The target was Beta/Gamma crystallin from Nonomuraea.

Target sequence: MQTILHRTAGVLAGAAVLTAPAPATAETPYAQASALISPYGYLENGENVVRTWRVDEGEYCVALDHSVNLEETQAIHATVVGEYRTARVLSVHLGAPRCEDWRGGGDVIGVQSRDVFNHGRDTAFYLTVS

Starting minibinder sequence: NKILRLSKNTIIVVDEEKFVKEAKEYYGGDAKAVAKLFSKSMQGMTEEHYQQLVEFFEEILKQ

Predicted structure:
């Protein structure tokens, strides 16, 4: 009975085998989103993120794919990427007013990076939604 | 990094090492002054959220 499974002589490098997709009856899709955003607001790398942009110095919008359900999200995390001479305080907001022009159908996350004087500072960051 | 989750919709992330150095240098380590400053740029701040922010900065500035 146990003989067959897990016999994974996995030398398979790097092939992402997505698990079989949840059937149409999935109650809580495990859609996760991630994004690495440059100081200028460019999406450098990501999953389930359709666009990122900078609306002002240190102020960014992250537009999620429609598959991401923020009502079911367990956690949003952000972290500064790179080394900066001064401290950066990130604040993350759902439904940021400066991001309301988005017309792509999904939710948008606003991210602000500010120094200790509360001035916006361009900052690379990594964002995850689980 | 240190993280405060004010709500489902709002989190704050701080690089403790640089933040502590600068907050002590520029604000004498006064957590209330720093919290008041940052609260001005946050949406939907309740009095309870402000107190959470003060406590968060107080904990960080103990260092």
């Amino acid at each position: 009975m146990q003989t067959i499974l897990h016999r994974t002589a996995g030398v398979l490098a790097g092939a992402a085998v997505l698990t079989a997709p949840a059937p149409a009856t999935a109650e809580t899709p495990y859609a996760q989103a991630s994004a690495l955003i440059s100081p200028y607001g460019y999406l450098e790398n990501g999953e389930n993120v359709v666009r990122t942009w900078r609306v002002d110095e240190g102020e960014y919008c992250v537009a999620l794919d429609h598959s991401v359900n923020l009502e079911e999200t367990q956690a949003i995390h952000a972290t500064v990427v790179g080394e900066y001479r001064t401290a950066r305080v990130l604040s993350v907001h759902l439904g940021a007013p400066r991001c309301e022009d988005w017309r792509g159908g999904g939710d948008v996350i606003g991210v602000q990076s500010r120094d200790v004087f509360n001035h916006g500072r361009d900052t690379a960051f990594y964002l995850t939604v689980s | 990094n240190k993280i405060l989750r004010l709500s489902k919709n709002t989190i704050i992330v701080v690089d403790e090492e640089k933040f502590v150095k600068e907050a002590k240098e520029y604000y004498g380590g006064d957590a209330k002054a720093v919290a008041k400053l940052f609260s001005k740029s946050m949406q939907g701040m309740t009095e309870e959220h402000y107190q959470q922010l003060v406590e968060f900065f107080e904990e960080i500035l103990k260092q």

Nothing here was measured: all structures and binding effects were predicted by computation.

In the first trial, Thr10Ser was predicted to impair binding severely when introduced into the starting binder. Thr10, in the binder's second strand, had rested against target His93, whereas the serine variant could not be placed reliably on the target. Serine keeps the hydroxyl but lacks a methyl group, so threonine's extra packing or its preference for strands may have mattered. The starting design remained the parent sequence, meaning the best so far and the basis for the next trial.

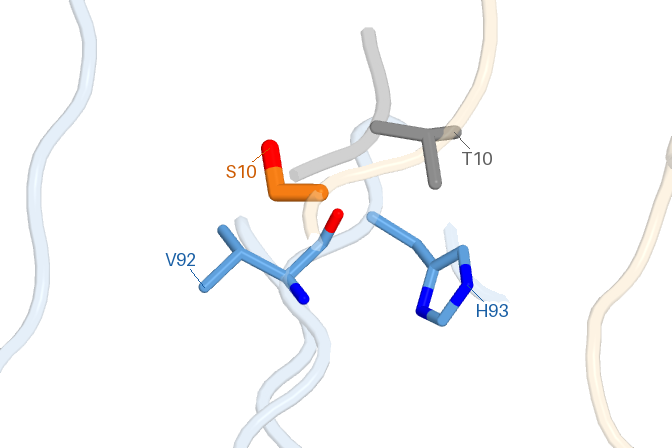
Thr10Ser laid onto the parent pose near target Val92 and His93, with the old side chain gray, the new one orange and target residues blue. Each close-up shows one of several predicted models, with close polar atoms joined by dashes; the text counts only contacts that most of the models share.

When we introduced Tyr26Glu, predicted binding held about steady. Both side chains lay against target Phe117 from the binder's first helix, suggesting that this contact did not require an aromatic ring. Binder Phe19 also picked up target Ala87, but the mutation was not kept.

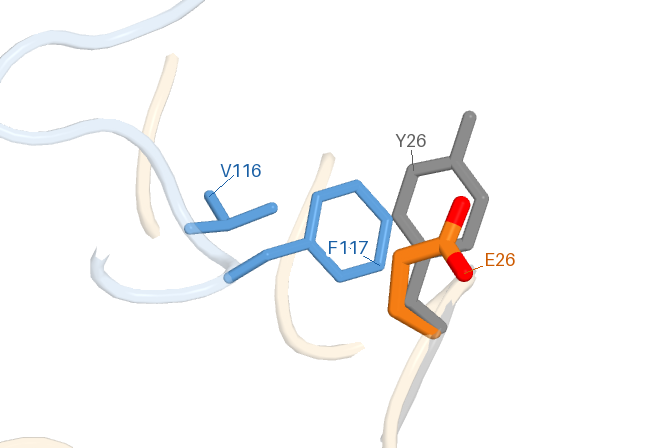
Tyr26Glu beside target Val116 and Phe117.

Carrying Glu22Leu, the binder was predicted to bind far worse than the parent sequence. Glu22, in the first helix, had contacted target Thr86, Ala87 and Val116 and hydrogen-bonded to the Ala87 backbone. A leucine side chain cannot make that bond, which may explain why no dependable complex emerged.

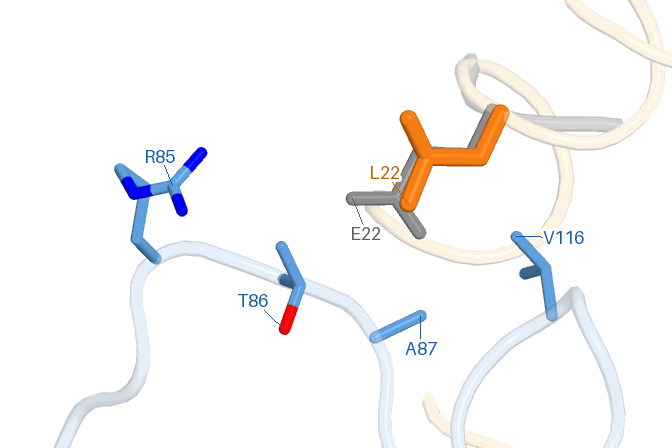
Glu22Leu laid onto the parent pose near target Thr86, Ala87 and Val116.

Modeling suggested that, with Tyr27Phe and Leu37Ala together, the binder lost much of its affinity. Without its hydroxyl, binder residue 27 gave up a hydrogen bond to the backbone of target Val116, although it touched both Val116 and Phe117. In the second helix, Ala37 kept its backbone bond to target Asn118 but lost leucine's packing against Phe117 and Asn118. Binder Gln43 also left target Pro97. Either mutation, or both, could have been responsible.

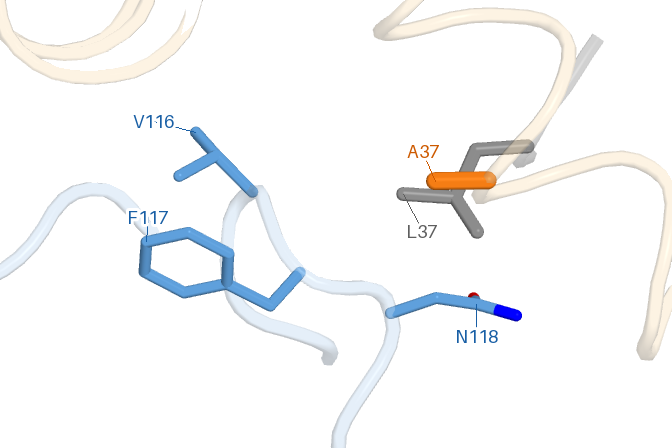
Leu37Ala beside target Val116, Phe117 and Asn118.

For the Tyr26Val variant, computed affinity was similar to that of the parent sequence. Valine still reached target Phe117, and binder Phe19 again gained target Ala87. The position appeared to tolerate quite different side chains, and tyrosine stayed.

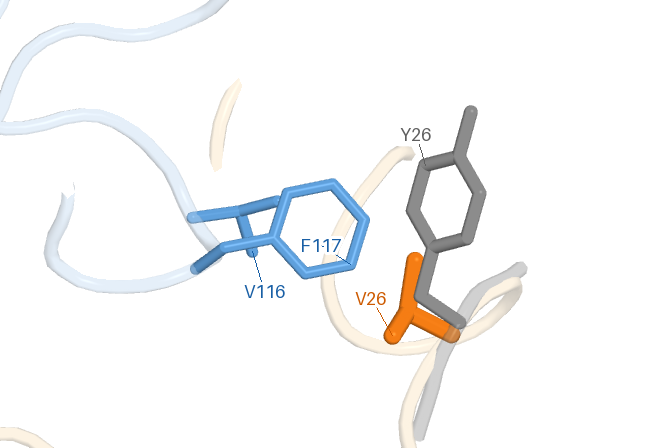
Tyr26Val beside target Val116 and Phe117.

Introduced into the binder's first strand, Ile3Thr gave an improved predicted affinity. Isoleucine had only grazed target His77, and threonine made no lasting target contact. Elsewhere, binder Val13 gained packing with target Ala78, while binder Glu22 and Ser41 lost theirs with target Ala87 and Arg114, respectively. These shifts did not clearly explain the gain. Ile3Thr became part of the parent sequence.

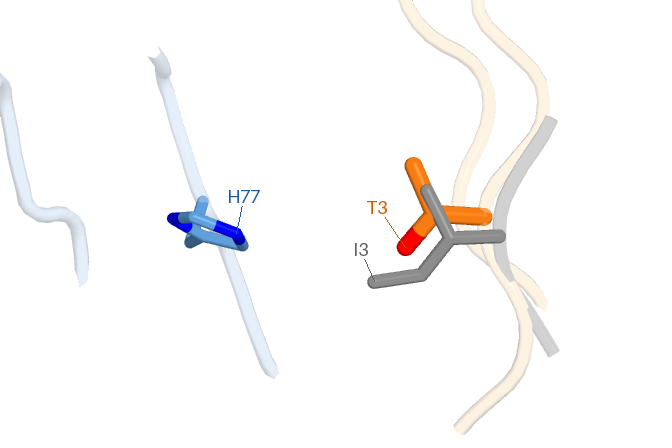
Ile3Thr beside target His77.

When introduced into this new parent sequence, Val14Arg greatly impaired predicted binding. Val14, in the second strand, had sat against target Val89, and the variant had no convincing bound arrangement. A long, charged side chain was probably a poor match for this compact hydrophobic contact.

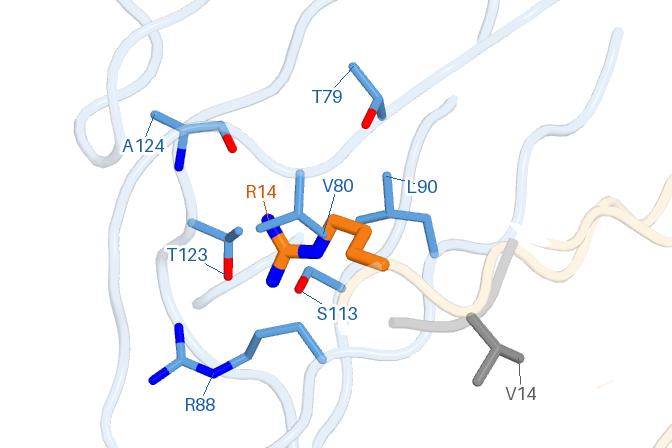
Val14Arg laid onto the parent pose among target residues including Thr79, Val80, Arg88 and Leu90.

When we made Phe38Val, we saw much looser binding in the prediction. From the second helix, phenylalanine had reached target Val89, Val116 and Asn118; valine held on to none of them, presumably being too short. Binder Ser41 also lost its hydrogen bond to target Asn118, and binder Lys18 left target Thr86. Packing regained by binder Glu22 and Ser41 did not compensate.

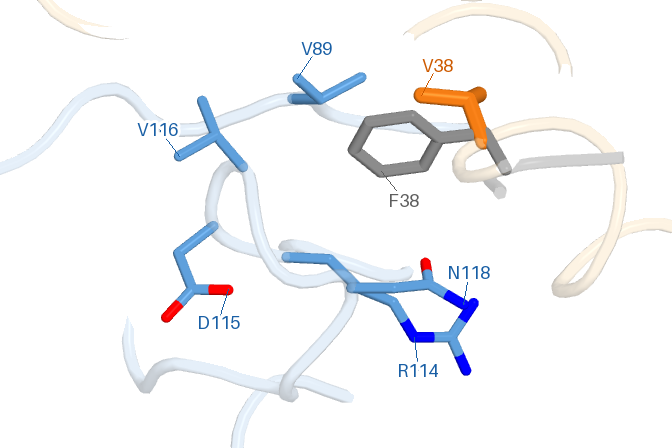
Phe38Val with target Val89, Arg114, Val116 and Asn118.

With Val13Leu, the binder was expected to bind worse than the parent sequence. Either residue touched target Ala78 and Leu90 and paired with the Leu90 backbone, so the contacts did not explain the decline. One possibility is that valine, which branches close to the backbone, better supported the second strand.

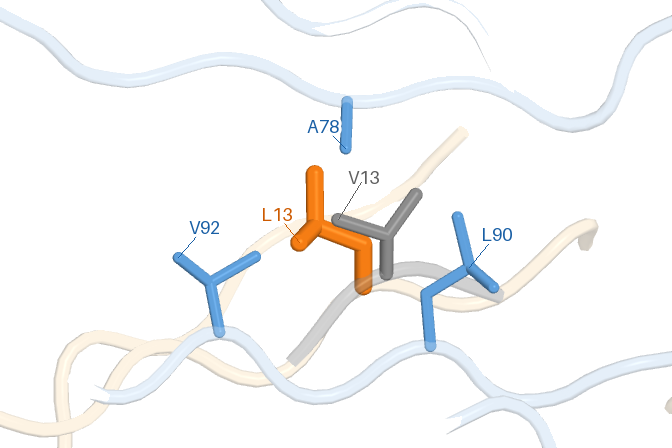
Val13Leu beside target Ala78, Leu90 and Val92.

Modeling indicated that Glu22Lys cost the binder a great deal of affinity. Glutamate had touched target Thr86 and Val116 and bonded to the Ala87 backbone, while the lysine variant found no reliable placement. Lysine reverses the charge and, like leucine, has no side-chain hydrogen-bond acceptor, so the missing acceptor could account for both results.

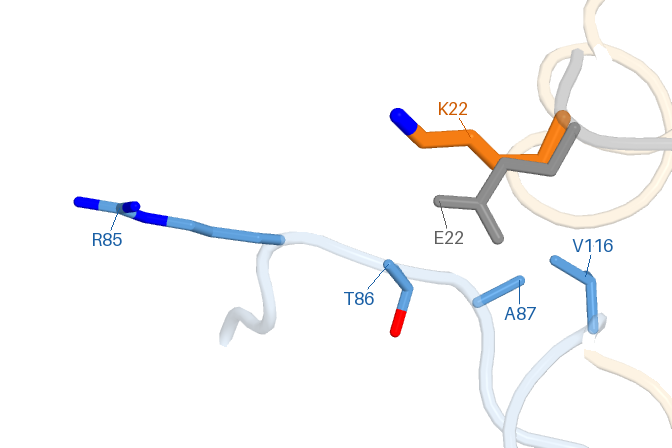
Glu22Lys with target Arg85, Thr86, Ala87 and Val116.

The variant combining Lys18Leu and Leu37Val had a higher computed affinity than the parent sequence. In the first helix, Lys18 had lain along target Tyr84, Arg85, Thr86 and Ala87, and leucine kept Thr86 and Ala87. Binder Val37 preserved the packing against target Phe117 and Asn118 and the backbone bond to Asn118. Binder Thr10 gained a hydrogen bond to target His93, while binder Asn1 lost its bond to target Thr79. Leucine may have suited the methyl groups of target Thr86 and Ala87, but neither mutation was tested alone. Both were carried forward.

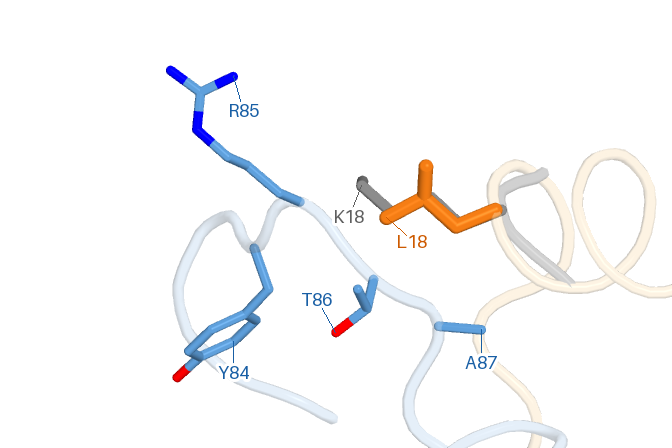
Lys18Leu beside target Tyr84, Arg85, Thr86 and Ala87.

Added to that binder, Phe38Leu gave a better predicted affinity. Unlike valine earlier, leucine maintained contact with target Val89, Val116 and Asn118, suggesting that hydrophobic reach mattered more than aromaticity. Binder Asn1 regained its bond to target Thr79, binder Arg5 bonded to the backbone of target Ile76, and binder Ile11 met target His77, although binder Val37 lost its packing against target Asn118. Phe38Leu joined the parent sequence.

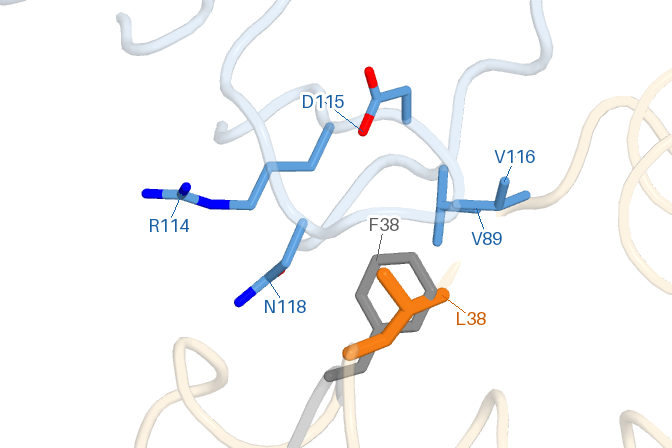
Phe38Leu with target Val89, Arg114, Val116 and Asn118.

When placed in this binder, Ser41Ala was predicted to impair binding. Serine, in the second helix, had hydrogen-bonded to target Arg114 and Asn118. Alanine still leaned against Arg114 but had no hydroxyl to offer these polar partners, which was the likely cost.

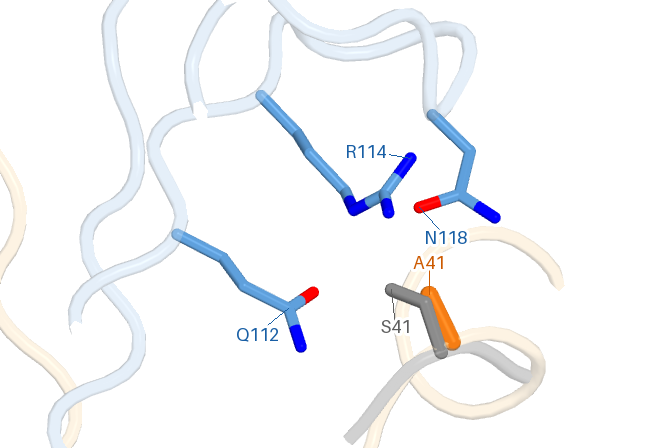
Ser41Ala beside target Gln112, Arg114 and Asn118.

On introducing Met42Phe, we saw looser modeled binding. This binder loop residue had only brushed target Val89 and Ser91, and the new ring settled against Ser91 and His93. However, binder Thr10 lost its packing with His93, and binder Arg5 and Ile11 lost their recently gained contacts, although binder Glu22 recovered its packing with target Ala87. The ring may have competed with the strand for room.

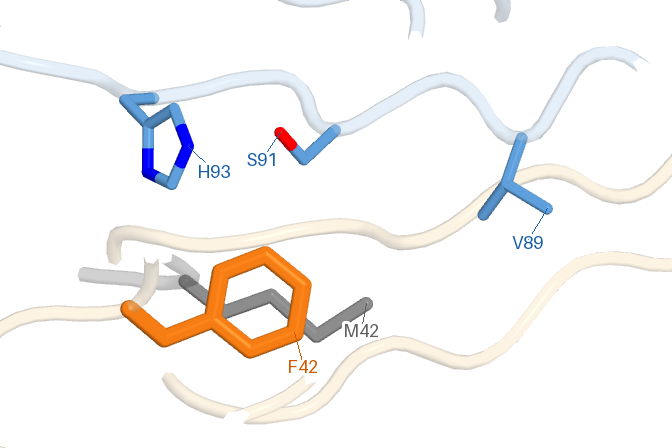
Met42Phe beside target Val89, Ser91 and His93.

Bearing Phe19Tyr, the binder was predicted to bind far worse than the parent sequence. From the first helix, phenylalanine had bridged target Val89 and Val116, but tyrosine touched only Val116. The contacts that binder Asn1, Arg5 and Ile11 had gained with Phe38Leu also disappeared. The added hydroxyl was probably unwelcome between nonpolar side chains that could not hydrogen-bond to it.

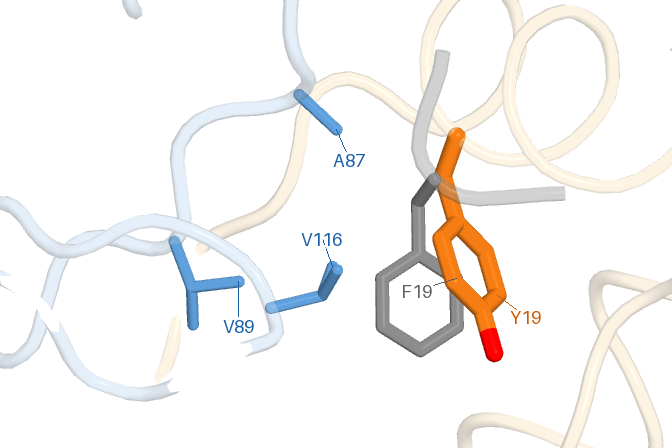
Phe19Tyr beside target Ala87, Val89 and Val116.

Modeling suggested that, upon Val14Gln and Glu22Leu, the binder suffered a large loss of affinity. The original residues had covered target Val89 and bonded to the backbone of target Ala87, respectively, and the variant yielded no trustworthy complex. Glu22Leu alone had been very damaging in an earlier parent sequence, so this trial said little about glutamine itself.

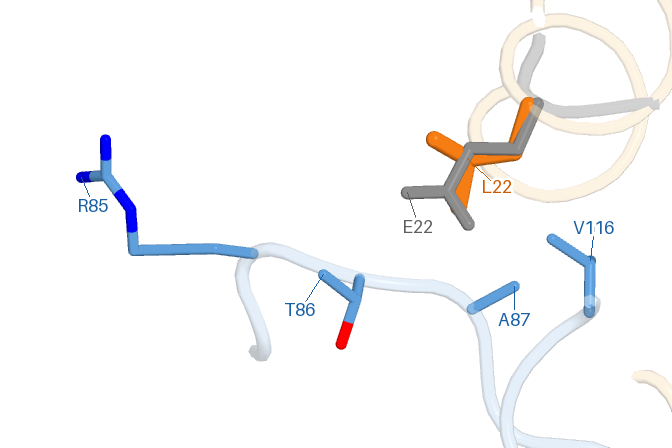
Glu22Leu laid onto the parent pose near target Arg85, Thr86, Ala87 and Val116.

For Val14Arg, tried again in the updated parent sequence, computed affinity was far lower. This time a complex was obtained, in which arginine merely skimmed target Arg88 and valine's contact with target Val89 was gone. Binder Asn1, Arg5 and Asn9 lost hydrogen bonds to the target backbone at Val80, Ile76 and Leu94. Bulk, and perhaps repulsion between the arginines, may have unsettled the strand pairing.

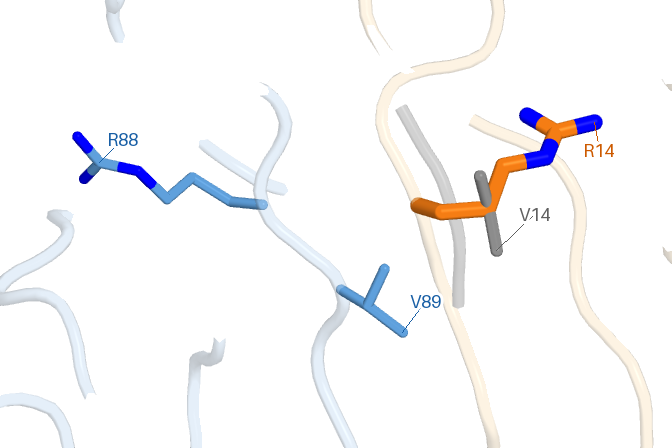
Val14Arg near target Arg88 and Val89, with the old binder laid onto the new pose.

Introduced into the second strand, Ile11Pro left predicted affinity severely compromised. Isoleucine had nestled against target Ile76, His77 and Val92 and paired with the Val92 backbone; with proline, the binder's placement became uncertain. Proline lacks a backbone amide hydrogen and fits poorly within strands, so it probably disrupted both pairing and packing.

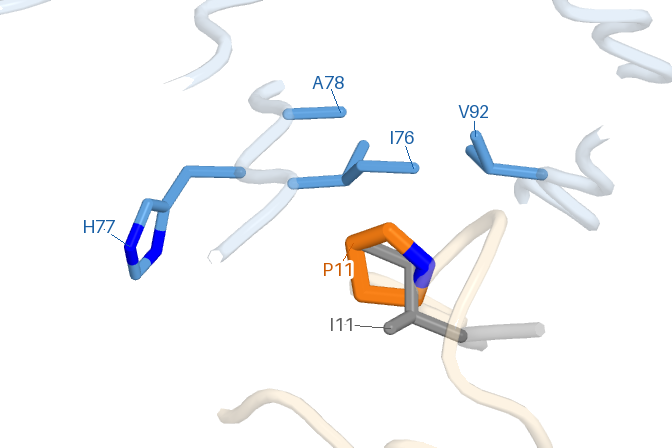
Ile11Pro laid onto the parent pose near target Ile76, His77, Ala78 and Val92.

When introduced together, Val13Phe and Ser41Glu impaired predicted binding. Binder Phe13 kept valine's contacts and added target His77 and Val92, while binder Glu41 replaced serine's hydrogen bonds to target Arg114 and Asn118 with a salt bridge to Arg114. Meanwhile, binder Asn1 lost packing with target Thr79 and its bond to Val80, and binder Arg5 lost its bond to target Ile76. The losses may have outweighed the local gains, but the mutations' effects could not be separated, and neither was kept.

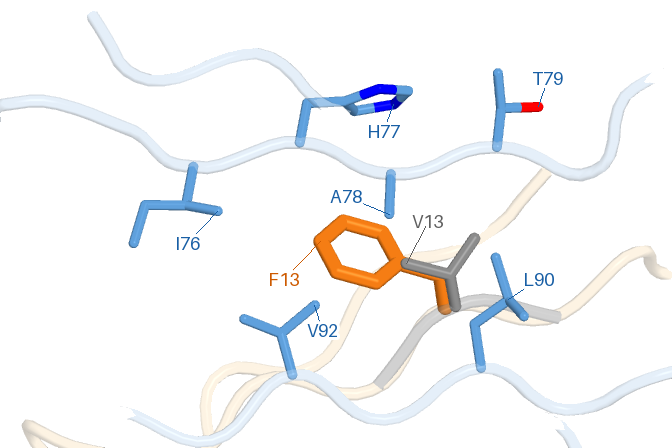
Val13Phe among target residues including His77, Ala78, Leu90 and Val92.

The best design overall carried Ile3Thr, Lys18Leu, Leu37Val and Phe38Leu. It was predicted to bind far better than the starting design, and its interface was modeled with confidence.

Final sequence: NKTLRLSKNTIIVVDEELFVKEAKEYYGGDAKAVAKVLSKSMQGMTEEHYQQLVEFFEEILKQ

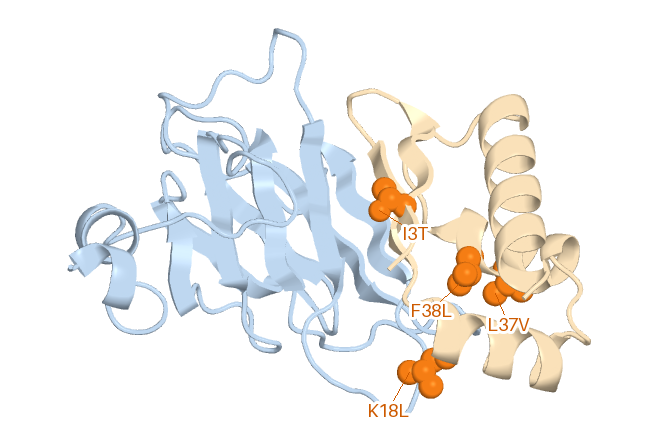
The whole final complex, with the target pale blue, the binder pale orange and the side chains that differ from the start as orange spheres.

Taken together, the predictions favored a binder that paired its backbone with the target's, through binder Asn9, Ile11, Val13 and Asp15 opposite target Leu94, Val92, Leu90 and Arg88. Along that stretch they favored side chains branched near the backbone: threonine at binder position 10, isoleucine at 11, and valine at 13 and 14.

From the helices, they favored hydrophobic cover for target Val89 and Val116, supplied by binder Phe19 and Leu38. Around it lay hydrogen bonds from binder Glu22 to the backbone of target Ala87, from binder Ser41 to target Arg114 and Asn118, and from binder Tyr27 to the backbone of target Val116, though Tyr27 was never changed alone. Binder Leu18 and Val37 were favored as a pair, Thr3 helped without a steady contact, and position 26 accepted both replacements tried.

The predictions argued against proline or arginine at the second-strand sites tested, trimming Thr10 to serine, larger residues at binder positions 13 and 42, a hydroxyl on the ring at 19, a side chain as short as valine at 38, and giving up the hydrogen-bonding groups of Glu22 and Ser41.